# Mutating a nanobody against a Cytophagales helix-turn-helix protein

How do you grip a small protein whose exposed hydrophobic side chains sit among charged ones? The target, a helix-turn-helix protein from Cytophagales (possibly one domain of it), presents a phenylalanine and a valine amid arginines, lysines, threonines and acidic residues. A binder has to cover the greasy part while compensating any polar group it takes out of water.

Target sequence: MMAKRKTKSTKPILNRIKEVLEEQGKTQTWLAEKLDKDFVTVTRYVNNHRQPSLETLFEIGRVLRVNPKDLINY

Starting nanobody: QVQLQESGGGLVQAGGSLRLSCAASGYIFGVDLYGWYRQAPGKEREFVAAIDSEGTTYYADSVKGRFTISRDNAKNTVYLQMNSLKPEDTAVYYCAAAGDDSDYMAYWGQGTQVTVSS

Folding the sequences together gives this model.
């Protein structure tokens, strides 16, 4: 088998969800459970492979007890 | 297309161990996430564990510390080592895979039954 070589994502880093989870000692699995969303969906958000809707971003803010603006990388 | 074939399920007493295997074949170069899900009778399918292309592992809280996901890239095989099994772990276990362009597991195996008796 030829192992897949990791490549850096070309998608822009628009959110800070990963950093906030790490600051709070929370996991992606924990977040998926709190949001009642599939694990794959959440890991795509956390790794900036897909951006959550504004509505979902606000929900993430409520779960993490942070202002949604602090989840945006600007 | 990716094909996934599970093996290793069976009947085991509580406290016992099983190792599940998932052989992946087909166009696997686009796959960046492998995982295990399970479905008990009358319940919705639930996430168990996942491993990404960097080797980072993820676990549901209910199995953390008892289950270990791993992969052997040379054999295109993903494993789920299940220790300290409980009757509530009884379910059909499914191997699943996602490419980097999807928000869900796009490829699923047929499932293998794990039954844990008291």
């Amino acid at each position: 088998m030829m192992a897949k070589r990791k490549t850096k994502s070309t998608k822009p880093i628009l959110n800070r969800i990963k950093e906030v989870l790490e600051e709070q000692g929370k996991t992606q699995t924990w977040l998926a459970e709190k949001l009642d969303k599939d694990f794959v969906t959440v890991t795509r958000y956390v790794n900036n492979h897909r951006q959550p809707s504004l509505e979902t971003l606000f929900e993430i803010g409520r779960v993490l007890r942070v202002n949604p603006k602090d989840l945006i990388n600007y | 297309q990716v094909q996934l074939q599970e093996s290793g399920g069976g009947l085991v007493q509580a406290g016992g161990s099983l190792r599940l295997s998932c052989a992946a074949s087909g166009y696997i170069f686009g796959v960046d996430l492998y995982g295990w899900y399970r479905q008990a009778p009358g319940k919705e399918r639930e996430f168990v564990a996942a491993i990404d292309s960097e080797g980072t592992t993820y676990y549901a809280d209910s199995v953390k510390g008892r289950f270990t996901i791993s992969r052997d890239n040379a054999k295109n095989t993903v494993y789920l080592q299940m220790n300290s099994l409980k009757p509530e772990d009884t379910a059909v276990y499914y191997c699943a895979a996602a490419g980097d362009d999807s928000d869900y597991m796009a490829y699923w195996g047929q499932g293998t039954q794990v039954t844990v008796s008291s």

Numbering is sequential along each chain, rather than by an antibody scheme. Residues belong to the nanobody unless labelled as the target's. All structures and outcomes here are computed, and none has been tested at the bench.

Initially, Leu33, Phe47, Ala50 and Tyr58 surround target Phe39, Tyr37 hydrogen-bonds to target Asp38, and CDR3 meets target Val40, Thr41, Arg44 and Arg50. Each mutant is made from, and compared with, the working design, meaning the best so far.

## p.Asp52Ser, p.Asp100Pro, p.Asp103Tyr

Asp52 has no steady contact, and Asp100 grazes target Arg44. Asp103 makes backbone hydrogen bonds with target Thr41 and a salt bridge to target Arg50. The mutant is a poorer predicted binder, with no reliable pose. Removing three acids beside a basic surface may be costly, but their effects cannot be separated.

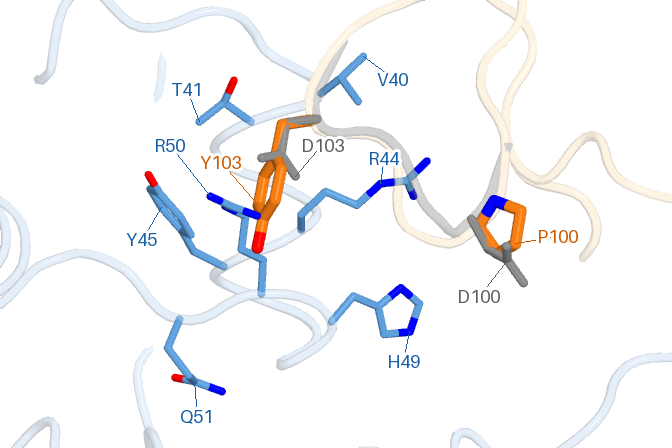
p.Asp103Tyr and p.Asp100Pro overlaid on the earlier pose near target Thr41, Arg44 and Arg50, with old side chains gray, new ones orange and target residues blue. Only one of the repeated predictions is pictured each time, with dashes for its possible hydrogen bonds; the text goes by what most predictions agree on, which may be fewer bonds.

## p.Ser53Asp, p.Gly99Asp, p.Asp100Pro

Ser53 makes no lasting contact, Gly99 has a backbone hydrogen bond to target Arg44, and Asp100 brushes that arginine. The calculation favors this mutant, which becomes the working design. Asp53 now packs against target Lys6, while Asp99 and Pro100 keep their predecessors' contacts. Extra negative charge may suit the basic surroundings, and proline may stiffen CDR3.

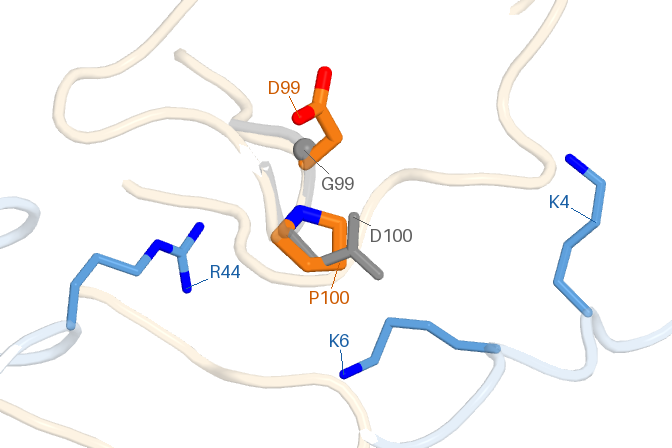
p.Asp100Pro and p.Gly99Asp with target Lys4, Lys6 and Arg44.

## p.Tyr27His, p.Asp32Ser, p.Ala50Phe

Tyr27 is off the interface, Asp32 forms a salt bridge with target Arg44, and Ala50 lies against target Phe39. The result is a large predicted loss, without a dependable pose. Serine cannot supply the charge, and phenylalanine may overfill the space around target Phe39.

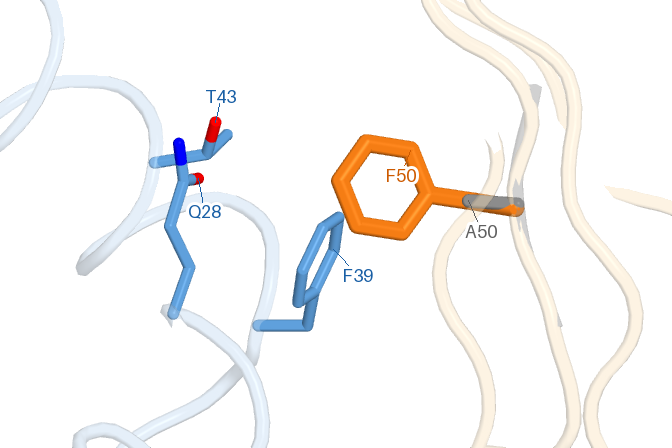
p.Ala50Phe overlaid on the earlier pose near target Gln28, Phe39 and Thr43.

## p.Phe29Leu, p.Asp32Glu, p.Tyr104Gly

Phe29 rests on target Lys4, Asp32 pairs with target Arg44, and Tyr104 packs against target Asp38. Together the mutations are predicted to be deleterious. Glu32 bridges target Lys11 and Arg44, but Leu29 loses contact and Gly104 only skims the target. The pose shifts: Leu33, Phe47 and Tyr58 gain partners, while Ala50 leaves target Phe39 and Asp53 leaves target Lys6. The extra salt bridge apparently cannot pay for the rearrangement.

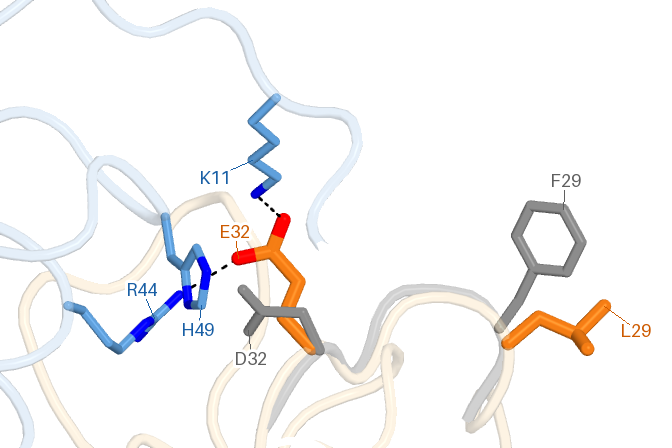
p.Asp32Glu and p.Phe29Leu near target Lys11 and Arg44, with the old binder overlaid on the new pose.

## p.Tyr104Ser

This mutation removes the ring that lies against target Asp38. It is predicted to be neutral, and the working design stands. Ser104 only grazes target Asp38 and Val40, suggesting that the ring contributes little.

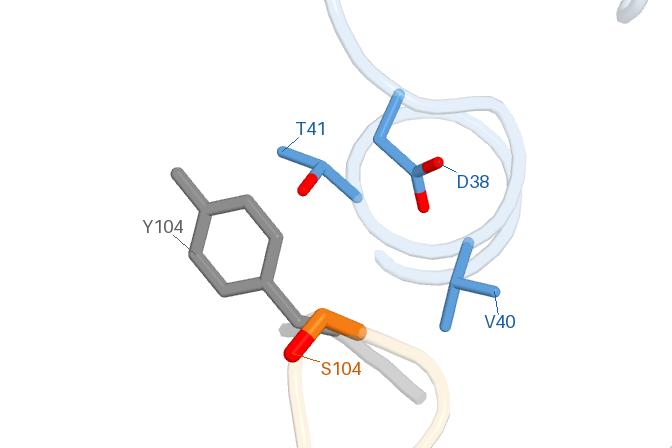
p.Tyr104Ser with target Asp38, Val40 and Thr41.

## p.Ala50Pro, p.Tyr58Arg, p.Tyr104Val

Ala50 and Tyr58 both touch target Phe39, and Tyr104 touches target Asp38. This combination is strongly disfavored by the calculation, which finds no convincing pose. Proline may distort its strand, and arginine puts charge where a ring covered a hydrophobic side chain.

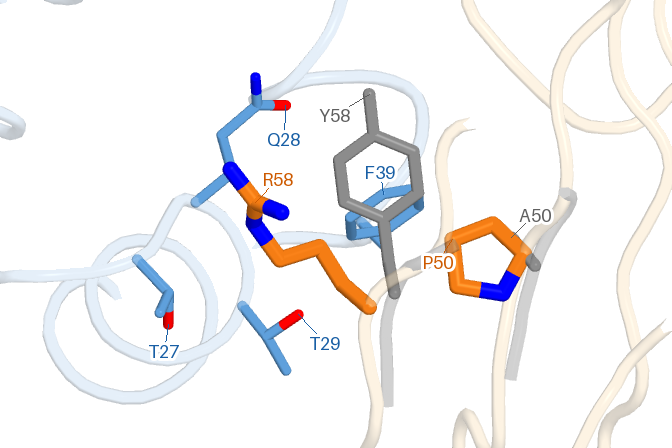
p.Tyr58Arg and p.Ala50Pro overlaid on the earlier pose near target Gln28, Thr29 and Phe39.

## p.Tyr59Leu

Tyr59, in CDR2, has a backbone hydrogen bond with target Thr29. The leucine mutant is a better predicted binder and is carried forward. Leu59 makes only glancing contact with that threonine, so the contacts do not explain the gain.

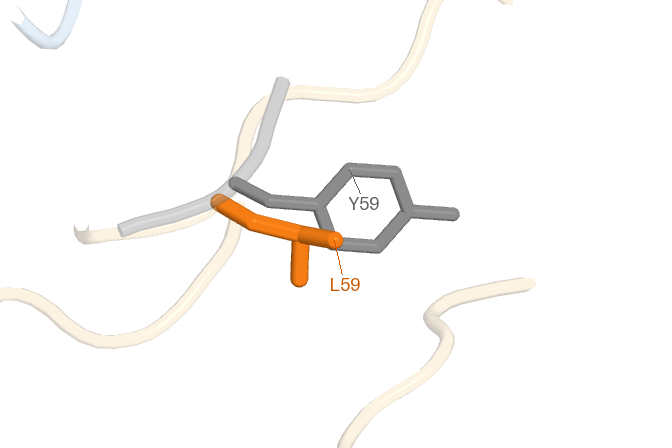
p.Tyr59Leu, with no target residue close enough to draw.

## p.Asp53Thr, p.Pro100Asp, p.Ser102Ala

Asp53 lightly touches target Lys8, Pro100 brushes target Arg44 and His49, and Ser102 has a backbone hydrogen bond to target Arg44. A predicted loss follows. Ala102 keeps the bond, but Thr53 has no steady partner, Asp100 just reaches target Lys6, and Tyr104 comes off target Asp38. A looser CDR3 or the missing charge at 53 could be responsible.

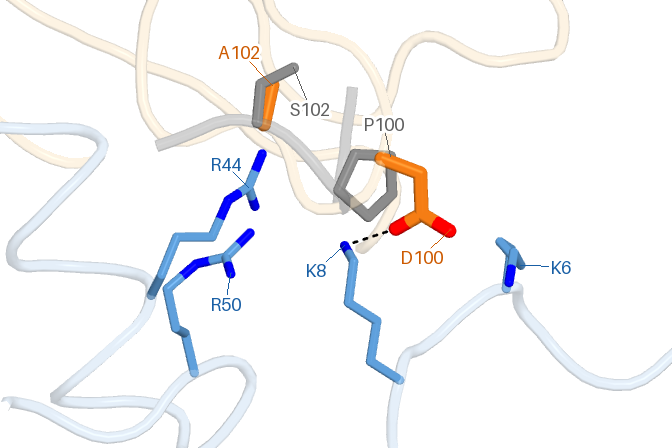
p.Pro100Asp and p.Ser102Ala with target Lys6, Lys8, Arg44 and Arg50.

## p.Ala50Gly, p.Ala98Phe, p.Asp103Asn

Ala50 contacts target Phe39, Ala98 grazes target Val40 and Arg44, and Asp103 engages target Thr41 and Arg50. The mutant is a much poorer predicted binder, and its placement is uncertain. Glycine removes a packing methyl group and phenylalanine may crowd the base of CDR3, though neither is tested alone.

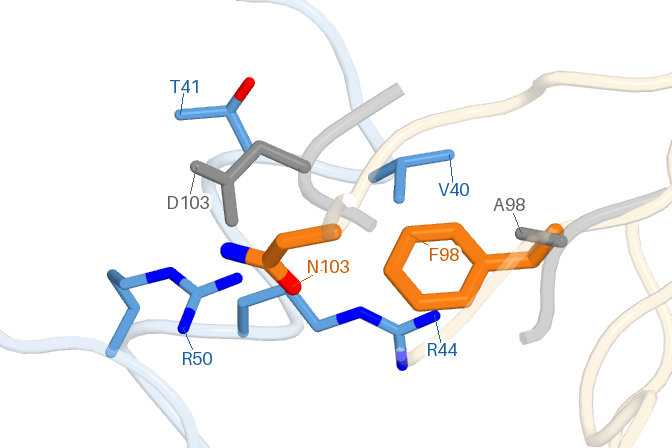
p.Asp103Asn and p.Ala98Phe overlaid on the earlier pose near target Val40, Thr41, Arg44 and Arg50.

## p.Asp32Glu, p.Ser102Gly, p.Asp103Tyr

Asp32 and Ser102 both hold target Arg44, while Asp103 bonds to target Thr41 and Arg50. The calculation strongly disfavors the trio and yields no trustworthy pose. Lengthening the acid while making CDR3 more flexible may unsettle the arrangement around target Arg44.

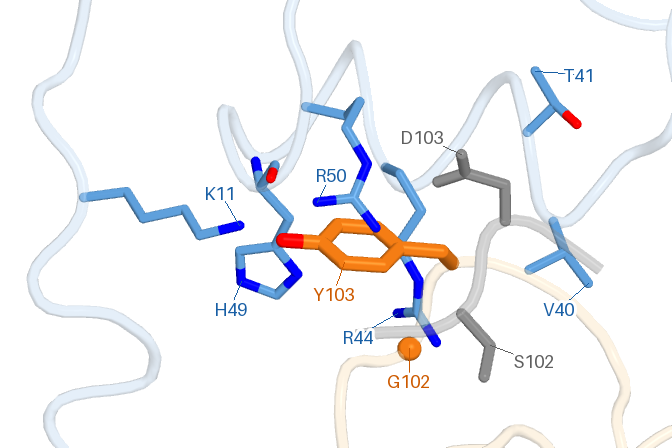
p.Asp103Tyr and p.Ser102Gly overlaid on the earlier pose near target Thr41, Arg44 and Arg50.

## p.Asp52Ser, p.Asp103Tyr, p.Ala106Ser

Neither Asp52 nor Ala106 has a steady partner; Asp103 has its backbone bonds to target Thr41 and salt bridge to target Arg50. The set is predicted to be beneficial, giving a new working design.

Tyr103 keeps the backbone bonds and packs on both target residues, while the two serines stay off the interface. Asp101 gains a salt bridge to target Lys11 and Leu59 a backbone bond to target Thr29, although Leu33 loosens from target Phe39 and Val40. Aromatic packing against arginine plausibly substitutes for the ion pair. Since p.Asp52Ser and p.Asp103Tyr also appear together in the first mutant, their value seems to depend on the surrounding sequence.

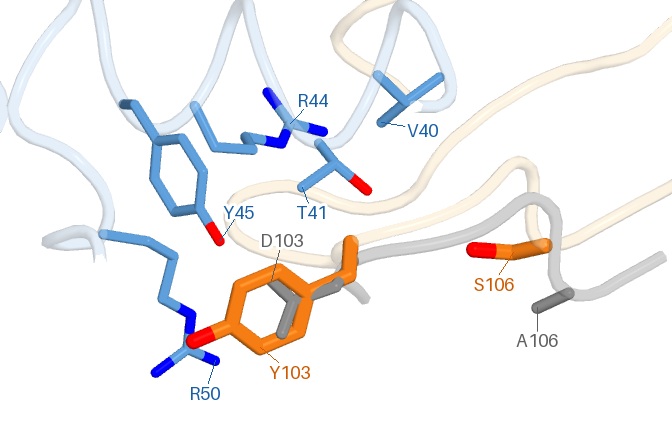
p.Asp103Tyr and p.Ala106Ser with target Thr41, Arg44, Tyr45 and Arg50.

## p.Phe29Tyr, p.Asp101Tyr, p.Tyr103Phe

Phe29 now has no lasting contact. Asp101 bonds to target Lys11, His49 and Arg50, and Tyr103 sits on target Thr41 and Arg50. Predicted binding is essentially unchanged, so the mutant is not adopted. Tyr29 reaches target Met2, and Tyr101 packs on target Lys11 and His49 while keeping the backbone bond to target Arg50. Phe103 adds target Arg44 and Tyr45, and Leu33 regains target Val40. New packing may offset the lost polar bonds.

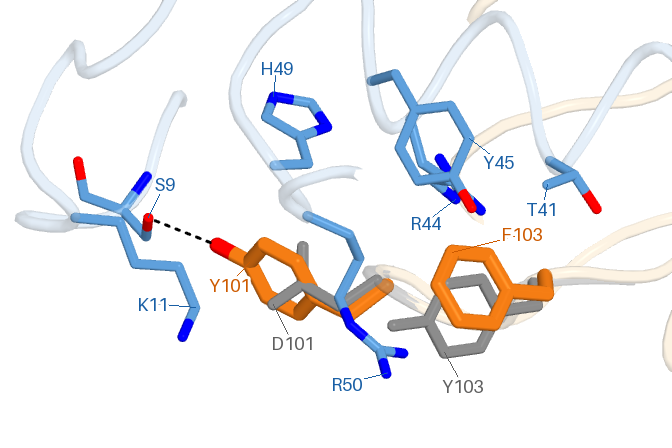
p.Tyr103Phe and p.Asp101Tyr with target Lys11, Tyr45, His49 and Arg50.

## p.Phe29Tyr, p.Leu33Trp, p.Tyr104His

Phe29 lacks a steady partner, Leu33 skims target Phe39, Val40 and Thr43, and Tyr104 lies on target Asp38. The mutations are predicted to be strongly deleterious. Trp33 packs on all three of leucine's neighbors, His104 keeps its contact, Tyr29 meets target Met1, and Tyr58 hydrogen-bonds to target Gln28. However, Phe47 and Leu59 lose target Thr29, and Asp101 loses its salt bridge. The bulky indole may wedge the surfaces apart.

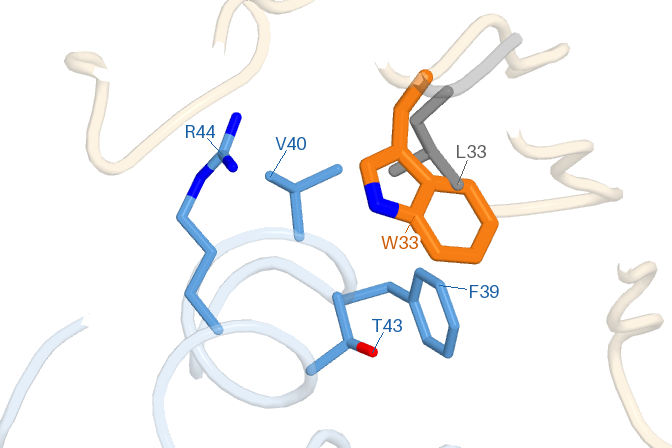
p.Leu33Trp with target Phe39, Val40, Thr43 and Arg44.

## p.Asp32Phe, p.Asp99Trp, p.Ser102Met

All three original residues engage target Arg44, Asp32 by a salt bridge and the others by backbone hydrogen bonds. Replacing them brings a large predicted loss and no credible pose. Three bulky hydrophobic groups probably make a poor environment for the arginine's charge.

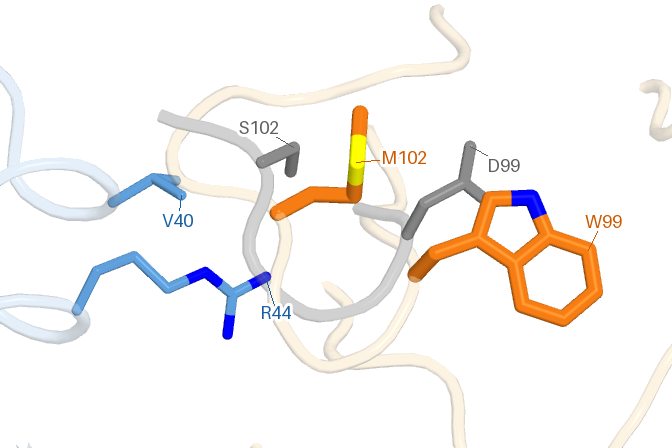
p.Ser102Met and p.Asp99Trp overlaid on the earlier pose near target Val40 and Arg44.

## p.Asp53Glu, p.Asp99Asn, p.Tyr103Phe

Asp53 packs on target Lys6, Asp99 has its backbone bond to target Arg44, and Tyr103 covers target Thr41 and Arg50. The mutant is a far poorer predicted binder, with no settled pose. Each change is conservative, and Phe103 has already appeared in a neutral mutant, so suspicion leans toward the lost charge at 99 or longer acid at 53.

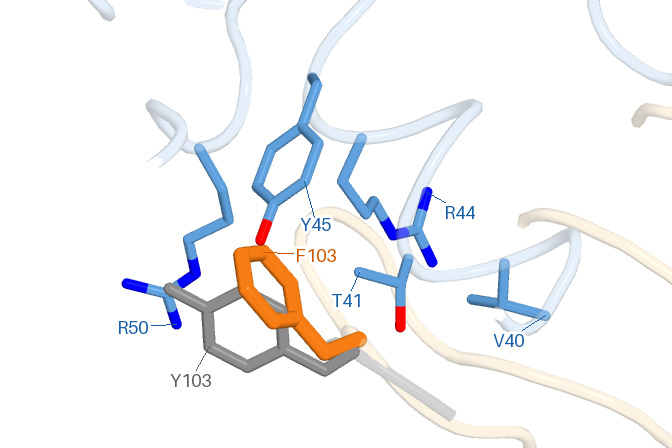
p.Tyr103Phe overlaid on the earlier pose near target Thr41, Arg44, Tyr45 and Arg50.

## p.Ile28Tyr, p.Ser102Thr, p.Tyr103Phe

Ile28 makes no steady contact, while Ser102 and Tyr103 bond through the backbone to target Arg44 and Thr41, respectively. The calculation heavily disfavors this mutant and cannot place it confidently. Threonine's branching might distort CDR3, but the cause is unresolved.

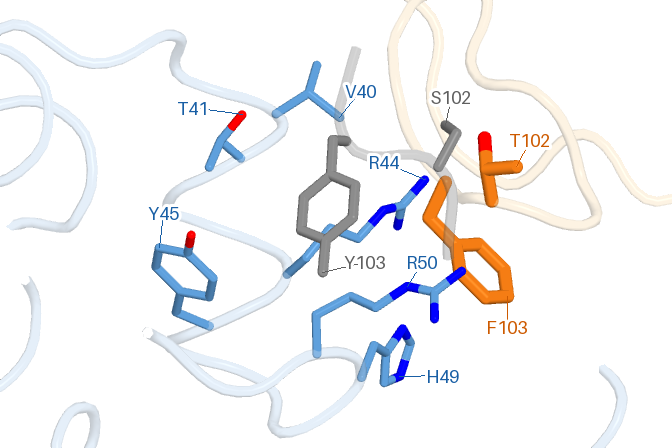
p.Tyr103Phe and p.Ser102Thr overlaid on the earlier pose near target Thr41, Arg44 and Arg50.

## p.Val31Lys, p.Asp53Tyr, p.Tyr103Trp

Val31 has no regular partner, Asp53 touches target Lys6, and Tyr103 rests on target Thr41 and Arg50. The predicted loss is large, and no reliable pose emerges. Adding a lysine and removing an acid may hurt near the target's basic N-terminus, and tryptophan may not fit at 103.

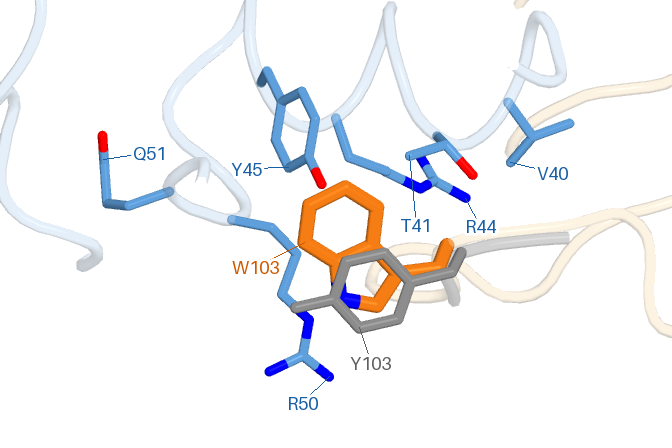
p.Tyr103Trp overlaid on the earlier pose near target Thr41, Tyr45 and Arg50.

## p.Val31Asp

Here an acid replaces a CDR1 valine that has no steady target contact. This mutation is predicted to be strongly deleterious. Asp31 packs against target Lys8, which does not explain the loss. With lysine also appearing here in a disfavored mutant, valine may be supporting the loop's shape.

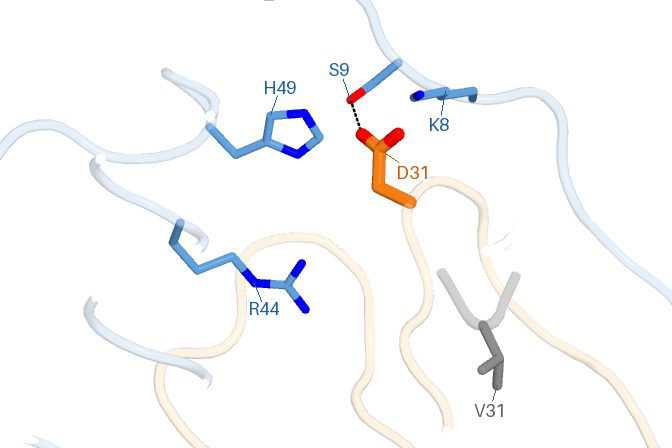
p.Val31Asp near target Lys8, Ser9 and Arg44, with the old binder overlaid on the new pose.

## p.Asp53Ser, p.Tyr58Arg, p.Leu59Phe

Asp53 contacts target Lys6, Tyr58 packs on target Gln28 and Phe39, and Leu59 has a backbone bond to target Thr29. The mutant is a much poorer predicted binder, lacking a dependable pose. As with the earlier Arg58 mutant, losing aromatic cover over target Phe39 is a plausible but unisolated cause.

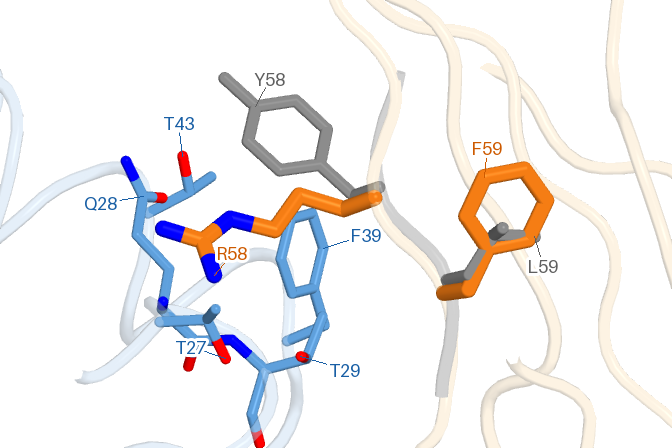
p.Tyr58Arg and p.Leu59Phe overlaid on the earlier pose near target Gln28, Thr29 and Phe39.

## What this target wants from a binder

The best design carries p.Asp52Ser, p.Ser53Asp, p.Tyr59Leu, p.Gly99Asp, p.Asp100Pro, p.Asp103Tyr and p.Ala106Ser. It is a far better predicted binder than the start, with a confidently modelled interface.

Final nanobody: QVQLQESGGGLVQAGGSLRLSCAASGYIFGVDLYGWYRQAPGKEREFVAAISDEGTTYLADSVKGRFTISRDNAKNTVYLQMNSLKPEDTAVYYCAAADPDSYYMSYWGQGTQVTVSS

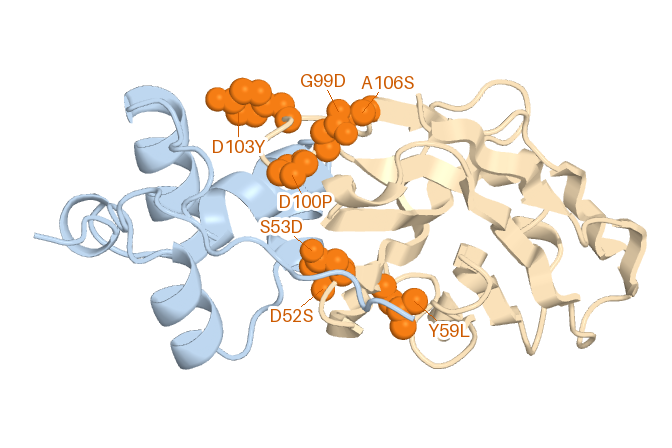
The final complex, with the target pale blue, the binder pale orange and side chains that differ from the start as orange spheres.

The predictions favor surrounding target Phe39 with aromatic Phe47 and Tyr58 and a small Ala50, while Met105 covers target Val40 and Tyr37 hydrogen-bonds to target Asp38. Target Arg44 is held by the short acid Asp32 and by backbone bonds from Asp99 and Ser102. Position 103 bonds through its backbone to target Thr41 and, in this sequence, suits a tyrosine against target Arg50. Asp53 and Asp101 meet the target's N-terminal lysines. Leucine is favored over tyrosine at 59, and serine can replace Tyr104.

The calculations argue against charge at 31, bulk at 33, arginine at 58, and replacing Asp32, Ala50 or Ser102. Apart from p.Val31Asp, those warnings rest on combined mutations and are tentative. They also suggest avoiding a new contact that comes at the expense of the established ones around target Thr29 and Phe39.